Designing a minibinder against Cmr5

The target is the CRISPR type III-B/RAMP module-associated protein Cmr5, from Aquificota.

Target sequence: MKSKLQEIASFAYDCVKEVVEVKDKDLKEKYYSHARELPSMIVHNGLLTTCAFIRSKKNDEAWKKIEEHIKRYLKEIEIKEKEAEGKQVDSLVKFFSGLDLKGYRLYTRKVLYFAQWLKRVAEGELKYEEQAE

Starting binder sequence: NKEKLKEEGMKVLQEFAKKAKKVKKKLEKEYLKTKDEDLLDEYWEIQKLNIKLVAEFSDIVDKLDDEEDLAKQYDLLYELMAEARREIKSLR

In silico complex, binder last:
């Protein structure tokens, strides 16, 4: 069985692979850009506010894809054993706002680690030339 | 319009989050030096306020997007932004 850290990295790779195989160039470029910004957003604005920002971007298909990937990460990697206890992750804001301080800080670190892997893998797998800006 | 107001609300929440993070970091550093439990309580109060503001914003945006009770939701959004702005000024 893979270590938890290897499992998270493998899951991030699978998420990015889905985007690599899409034919929509605009989606790929936006996902690349957003995945690279995501760790910084979490560090500077915190997990909750970052999730609210992403949700507010309903017309950005790449942000919707990133939101979906975070939800799946939580469901399949971090809380899958609790499915019998009832809740799917329907809203990131609702899920994280229901945590106590210890849980919120723990999940911030977990999601940040996942986001760092999304960035790393996107930089490697979405090989389109990076813009100098 | 609806999209402009949602955008303004998000900007206020981002400003709060940035200032709150700065204050929480100072409280954490001082707690580690002194072990003063009141500092940890202040940290938690700021976090609970952030949770409240973000959760209320999310609910308002959901109802605005579903076009439910727009006049009420606009009023609630203006009230939320005013509260957030007051809390930004009180941080320190």
């Amino acid at each position: 069985m893979k270590s938890k850290l290897q499992e998270i990295a493998s899951f991030a790779y699978d998420c990015v692979k889905e985007v690599v195989e899409v034919k929509d160039k605009d989606l790929k470029e936006k996902y690349y850009s957003h995945a690279r910004e995501l760790p910084s957003m979490i560090v500077h604005n915190g997990l909750l506010t970052t999730c609210a920002f992403i949700r507010s971007k309903k017309n950005d298909e790449a942000w919707k894809k990133i939101e979906e990937h975070i939800k799946r990460y939580l469901k399949e990697i971090e809380i899958k054993e609790k499915e019998a206890e009832g809740k799917q992750v329907d809203s990131l804001v609702k899920f994280f706002s229901g945590l106590d301080l210890k849980g919120y800080r723990l999940y911030t670190r977990k999601v940040l680690y996942f986001a760092q892997w999304l960035k790393r893998v996107a930089e490697g797998e979405l090989k389109y030339e990076e813009q100098a800006e | 319009n609806k999209e402009k107001l949602k955008e303004e609300g998000m900007k206020v929440l981002q400003e709060f989050a940035k200032k709150a993070k700065k204050v929480k970091k100072k409280l954490e550093k001082e707690y580690l030096k002194t072990k003063d439990e009141d500092l940890l309580d202040e940290y938690w109060e700021i976090q609970k306020l952030n949770i409240k503001l973000v959760a209320e914003f999310s609910d308002i945006v959901d109802k605005l997007d579903d076009e439910e009770d727009l006049a009420k939701q606009y009023d609630l959004l203006y009230e939320l932004m005013a509260e957030a702005r007051r809390e930004i000024k009180s941080l320190r």

All structures and changes in binding described here come from prediction, not experiment.

The first mutant is M10F+I51L. The binder's M10, on helix 1, rests against the target's F53, while I51, on helix 2, lies against target L48 and S97. The pair is predicted to impair binding, and the starting design remains the parent sequence. No reliable bound arrangement emerges. Both swaps stay hydrophobic, so shape may be the trouble: a rigid ring replaces a flexible chain, and leucine branches at a different carbon from isoleucine.

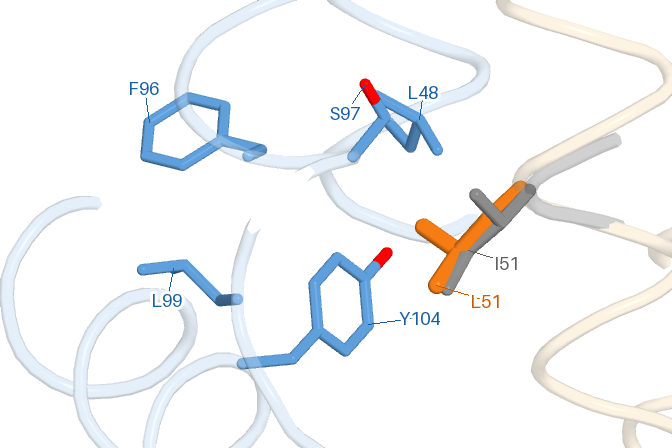
I51L near target L48, S97 and Y104, with the old side chain gray, the new one orange and target residues blue. Throughout, dashed lines are the polar contacts of just the one model drawn; a bond that most other predictions lack is treated as absent in the text.

E28I+Y43L+Q47D changes the binder's E28, which forms a salt bridge with target R105, and Y43 and Q47, which touch target L101 and Y104 respectively. Predicted binding is impaired, and the swaps are dropped. The binder cannot be placed with confidence. Losing a charge pair while shortening two contacting side chains could plausibly loosen this whole patch.

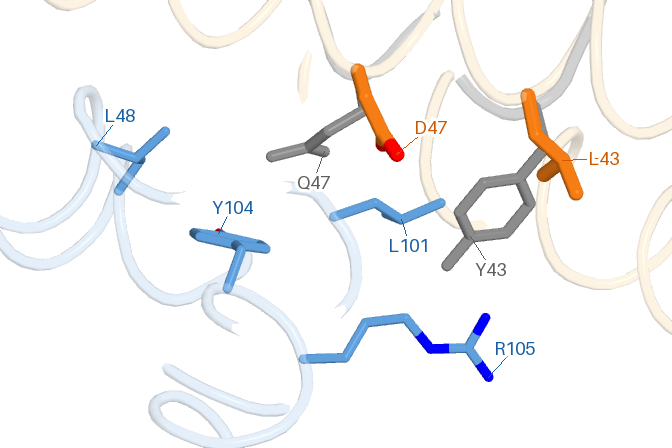
Q47D and Y43L, overlaid on the parent's pose, near target L101, Y104 and R105.

In K18R+Q47E, the outgoing lysine only grazes target H44 and N45, and the glutamine lies against target Y104. This mutant is predicted to improve binding greatly and becomes the parent sequence. R18 hydrogen-bonds to target N45, and E47 touches both L101 and Y104. Nearby contacts shift, with binder K48 reaching target L101 as Y43 leaves it, and binder V54 moving from target V93 to T49. Glutamate keeps glutamine's length and adds a negative charge near target R105, which may help, but either swap could be responsible.

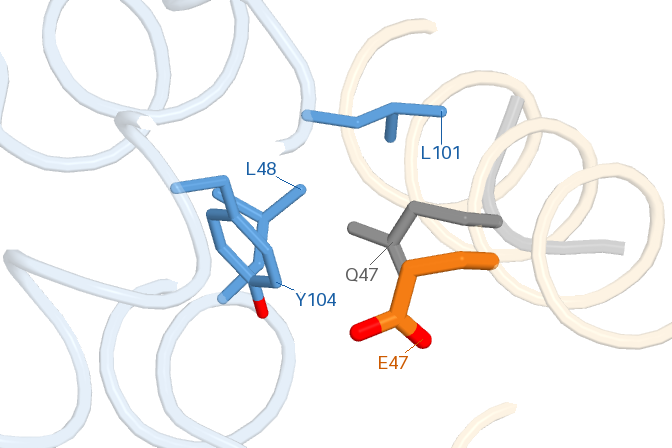
Q47E beside target L48, L101 and Y104.

Next comes E28N+I51V, at the glutamate paired with target R105 and the isoleucine against target L48 and S97. The prediction is impaired binding, so the parent sequence stands. N28 makes no lasting contact, while V51 keeps the same neighbors with one carbon fewer. The lost salt bridge is the visible cost, although looser packing may contribute.

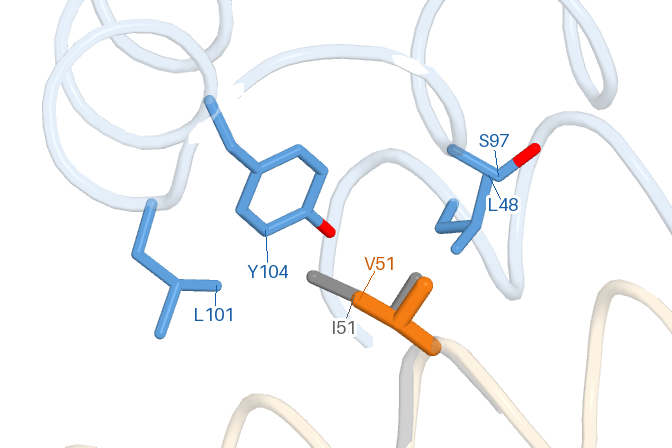
I51V among target L48, S97, L101 and Y104.

K21Q+D41E+Y43W involves the binder's K21, now resting on target V43 and H44, along with D41, which has no stable contact, and Y43, which just brushes target R105. A large improvement in binding is predicted, and all three swaps are carried forward. Q21 hydrogen-bonds to the backbone of target V43 and lies along H44, N45 and G46. W43 covers target L101 and R105, as does binder L40, while E41 stays out of contact. A neutral amide probably suits the exposed backbone at this helix end, and the broad indole offers more packing surface. The gain comes even though R18 loses its hydrogen bond.

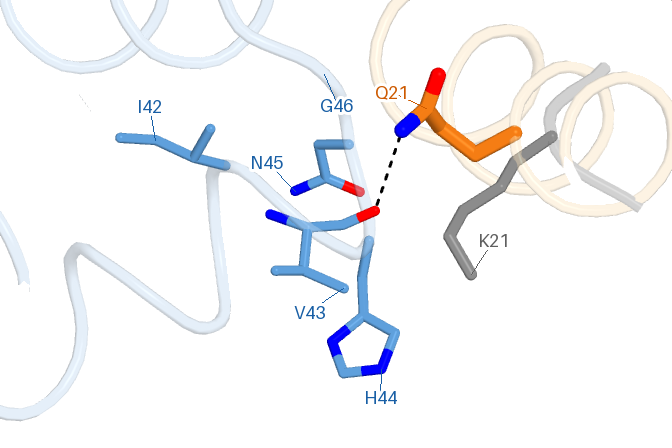
K21Q alongside target residues I42 to G46.

With L13V+V54K, the swaps fall on a leucine at the fringe of target T49 and a valine seated against target L48 and T49. Binding is predicted to be severely impaired, and neither is kept. There is no trustworthy pose to inspect, but a long, charged lysine would likely be hard to accommodate in the valine's close, largely nonpolar setting.

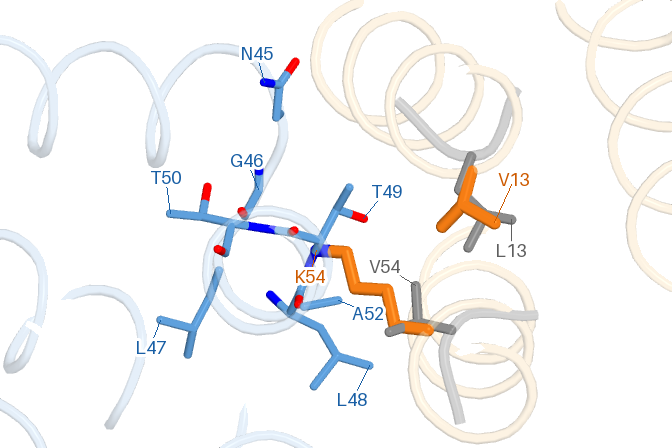
V54K and L13V, overlaid on the parent's pose, near target L48, T49 and A52.

A17N+R18L+E47F replaces the binder's A17, tucked against target N45 and T49, R18, now only skimming target H44 and N45, and E47, which lies against and hydrogen-bonds to target Y104. The mutant is predicted to impair binding sharply and is discarded. Its placement is uncertain. Asparagine may crowd the space that alanine fills, and phenylalanine cannot supply glutamate's hydrogen bond.

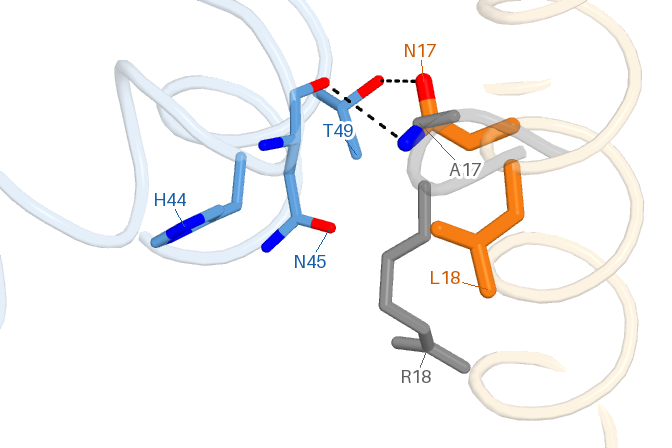
A17N and R18L facing target H44, N45 and T49.

In E3D+E28D+L40A, the binder's E3 has no regular partner, E28 pairs with target R105, and L40 leans on target L101 and R105. This combination is predicted to impair binding, leaving the parent sequence unchanged. D28 preserves the salt bridge, but A40 falls out of contact, and binder W44 loses target D100 and Y104. Reduced packing around L101 therefore seems the likeliest cause.

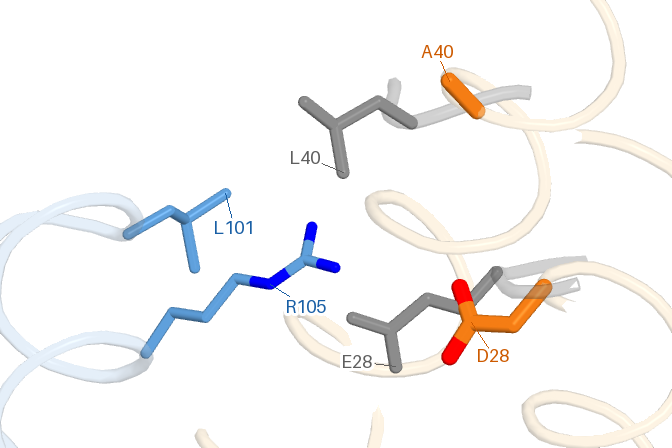
L40A and E28D near target L101 and R105.

A17F+Q21N alters the alanine against target N45 and T49 and the glutamine bonded to the target's V43 backbone. Predicted binding is heavily impaired, and the mutant is set aside. No convincing complex forms in the model. A phenyl ring probably needs far more room than position 17 offers, and the shorter asparagine may not reach the backbone.

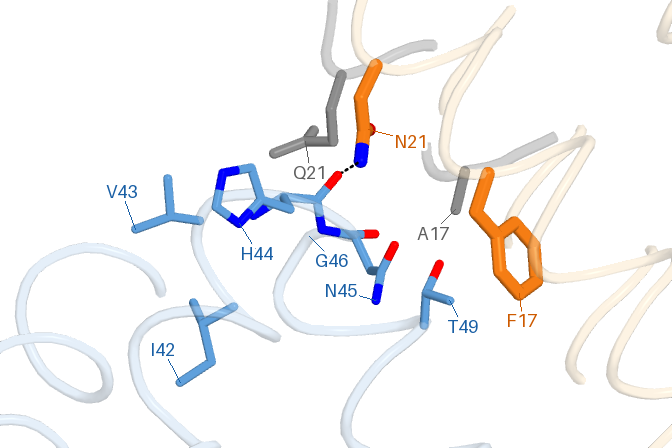
Q21N and A17F near target V43, H44, N45 and T49.

Q21R+D62W changes that same glutamine together with the binder's D62, which forms a salt bridge with target R55 farther along helix 2. The pair is predicted to impair binding markedly, so the parent sequence is retained. Again the pose is unreliable. Tryptophan removes a charge pair and adds bulk, but this mutant alone cannot separate its effect from the arginine's.

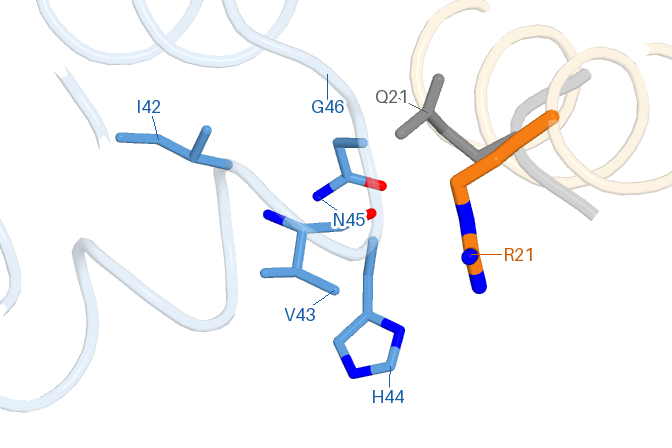
Q21R next to target residues I42 to G46.

In A17S+W44D, the alanine sits against target N45 and T49, and the tryptophan spreads over target D100, L101 and Y104. Binding is predicted to improve, making this the new parent sequence. S17 keeps alanine's contacts and adds a hydrogen bond to target T49, apparently small enough to fit. D44 touches target L101 and forms a salt bridge with R105, while binder E28 gives up that bridge and L40 loses its contacts. Both new polar interactions could contribute, and evidently a large aromatic is not required at position 44.

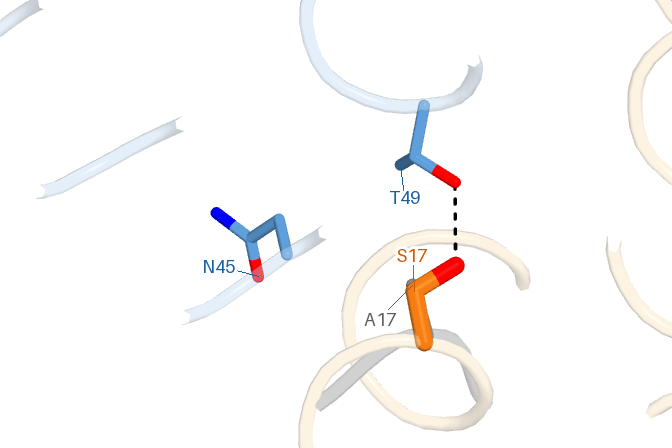
A17S against target N45 and T49.

F16D+L77F+I88R changes one binder residue on helix 1 and two on helix 3, none in sustained contact with the target. Predicted binding is essentially unchanged, and the swaps are not adopted. The new side chains also stay clear of the target. Binder R18 regains its hydrogen bond to target N45 and E47 pairs with target R105, yet these added contacts bring no evident benefit.

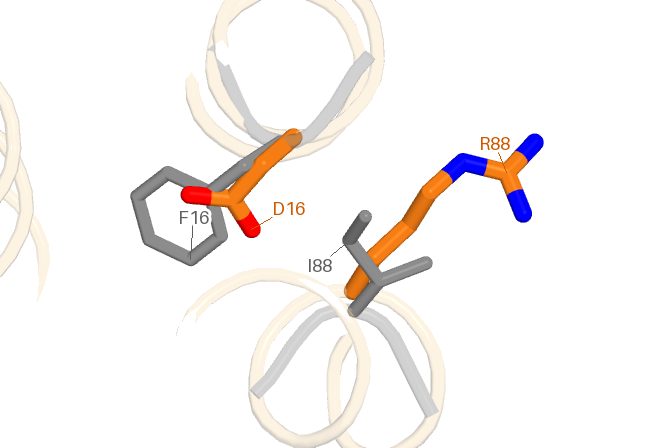
F16D and I88R, with no target residue near enough to show.

For M10L+Q14L+K26R, the binder's M10 lies on target A52 and F53, Q14 only approaches target N45, T49 and F53, and K26 has no steady partner. The prediction shows little change in binding, and the parent sequence stays. L10 holds F53 but not A52, L14 settles against N45 and T49, and R26 remains free. Leucine seems an adequate hydrophobic substitute at position 10.

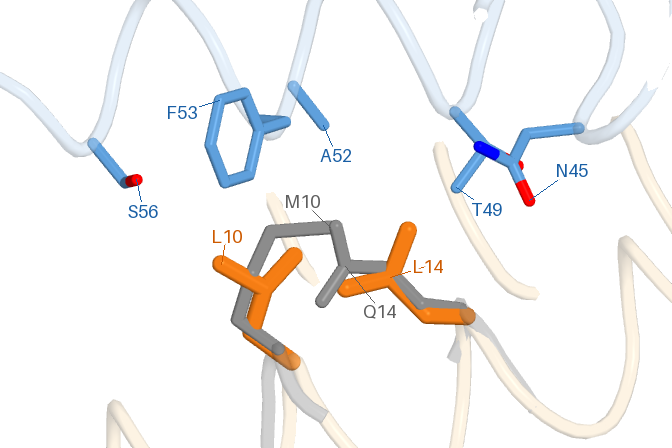
M10L and Q14L near target N45, T49, A52 and F53.

M10L+V12K+V54A repeats the methionine swap over target A52 and F53, adding changes at the noncontacting V12 and at V54, against target L48 and T49. Binding is predicted to hold level, so nothing is carried forward. L10 touches F53, K12 makes no stable contact, and A54 keeps L48. Binder L13 and N50 now engage target T49, the latter through a hydrogen bond, and binder E7 pairs with target K57. These neighbors may compensate for the smaller side chain.

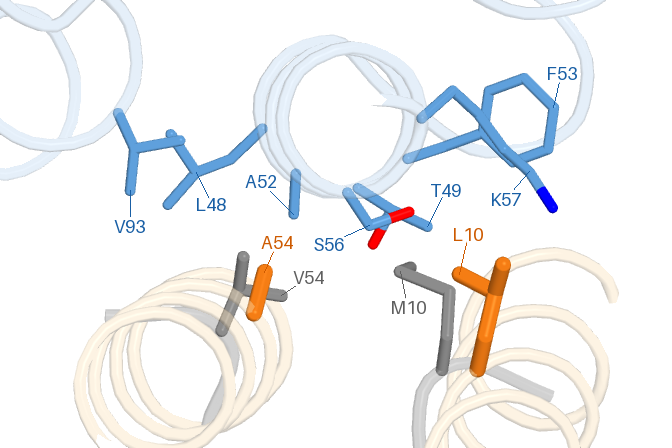
M10L and V54A near target L48, T49, A52 and F53.

M10G+L13R+E47R takes the methionine from target A52 and F53, the leucine from the edge of target T49, and the glutamate from target L101 and Y104. It is predicted to impair binding drastically and is rejected. The model finds no dependable placement. Glycine removes the hydrophobic contact and tends to weaken helices, R13 brings bulk and charge near T49, and R47 may be repelled by target R105.

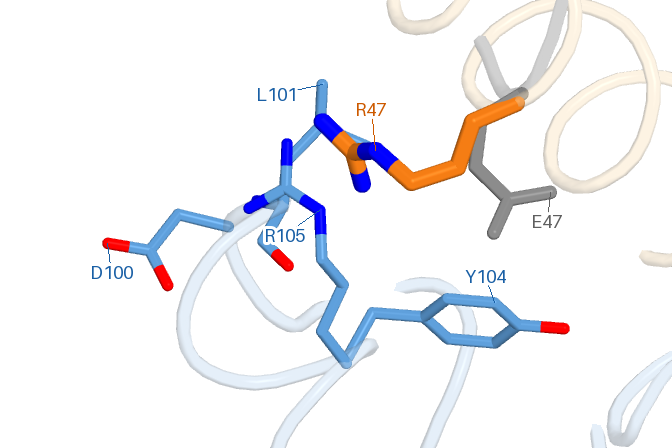
E47R, overlaid on the parent's pose, near target D100, L101, Y104 and R105.

I46V+E67N concerns binder residues on helix 2 and in a loop, neither of which regularly meets the target. No appreciable change in binding is predicted, and the parent sequence is kept. The replacements also lie outside the interface, which probably explains their lack of effect.

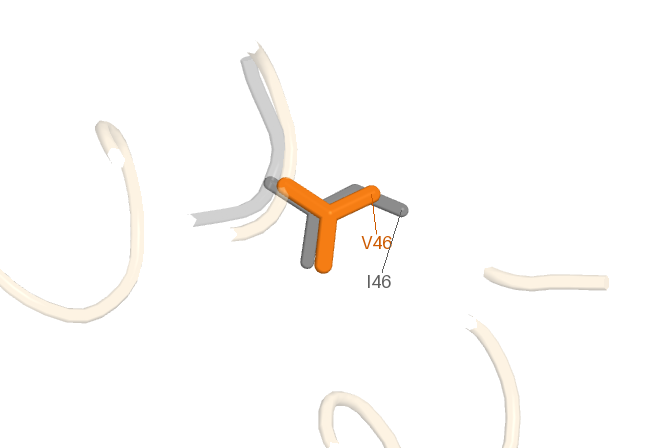
I46V, with no target residue close enough to appear.

M10L+I46V combines the swap of the methionine on target A52 and F53 with that of the noncontacting isoleucine. Predicted binding stays about the same, and the pair is not taken up. L10 again rests on F53 while V46 remains apart from the target, giving the clearest sign that leucine can stand in for methionine.

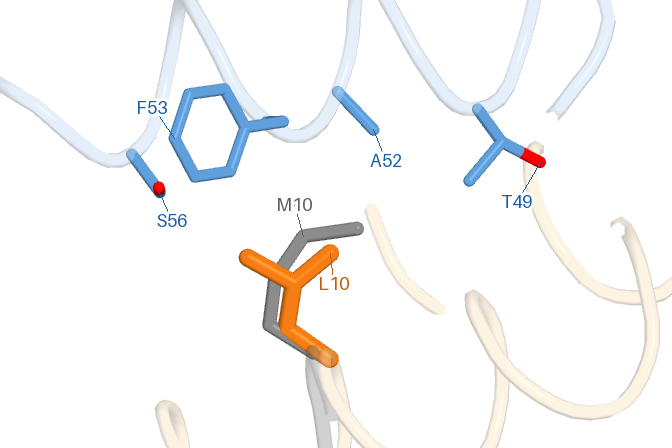
M10L facing target T49, A52, F53 and S56.

In K25I+V54A+S58A, the binder's K25 scarcely reaches target V43, V54 sits on target L48 and T49, and S58 meets target V93. The predicted effect on binding is neutral, and the parent sequence remains. I25 has no lasting contact, A54 retains L48, and A58 retains V93, suggesting that the serine hydroxyl is dispensable. Binder L13 and N50 once more pick up target T49.

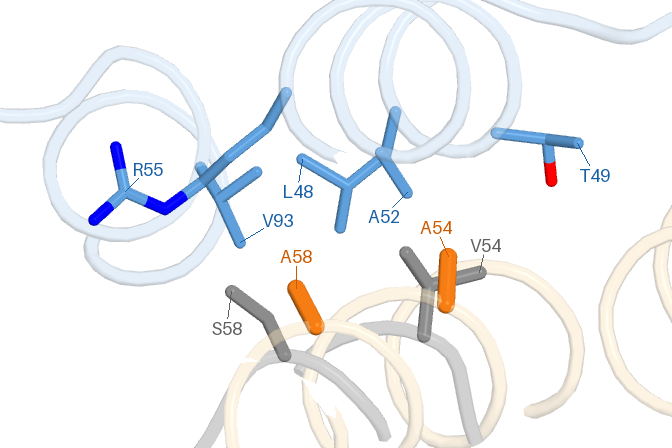
V54A and S58A near target L48, T49 and V93.

Q21R+V54A replaces the glutamine running along target V43 to G46 and the valine on target L48 and T49. Binding is predicted to be much as before, so neither swap is kept. R21 maintains the hydrogen bond to the V43 backbone and lies against V43 and H44, while A54 touches L48 and binder R18 bonds to target N45. Arginine is tolerated here, which points to D62W as the likelier problem in Q21R+D62W, though the parent sequence and the partner swap both differ.

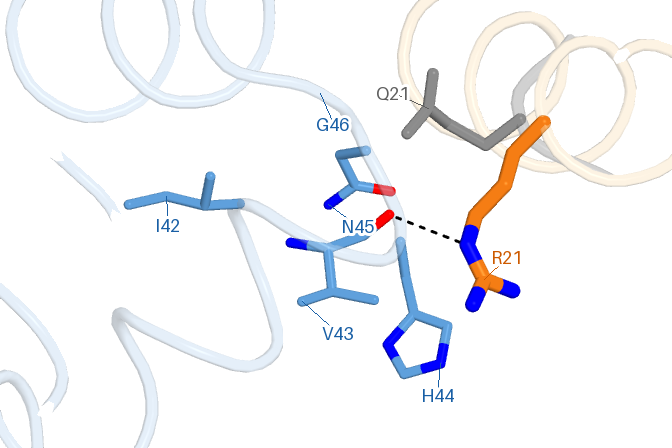
Q21R beside target V43, H44, N45 and G46.

The best design overall is the parent sequence carrying A17S+K18R+K21Q+D41E+Y43W+W44D+Q47E. It has a confidently modelled interface and is predicted to bind far better than the starting design.

Final binder sequence: NKEKLKEEGMKVLQEFSRKAQKVKKKLEKEYLKTKDEDLLEEWDEIEKLNIKLVAEFSDIVDKLDDEEDLAKQYDLLYELMAEARREIKSLR

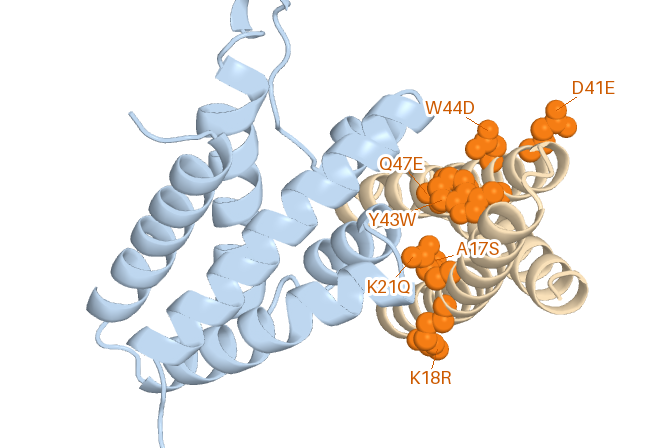
The final complex, with the target pale blue, the binder pale orange and side chains that differ from the start as orange spheres.

Against Cmr5, the predictions favor a binder that engages the target with helices 1 and 2. On helix 1, they favor methionine or leucine at position 10 against target F53, a small residue at 17, with serine able to bond to target T49, and a long hydrogen-bond donor such as glutamine or arginine at 21 for the target's V43 backbone.

On helix 2, they favor tryptophan at 43 and aspartate at 44 beside target R105, with glutamate at 47 against target L101 and Y104 and lysine at 48 also touching L101. Isoleucine at 51 and valine or alanine at 54 cover target L48, and serine or alanine at 58 meets target V93. Aspartates at 62 and 65 complete the interface by pairing with target R55 and K58.

The swaps to avoid, each seen only alongside others, are larger side chains at 17, glycine or phenylalanine at 10, lysine at 54, tryptophan at 62, and a shorter, aromatic or positive residue at 47. Changes confined to positions away from the target make little difference to predicted binding.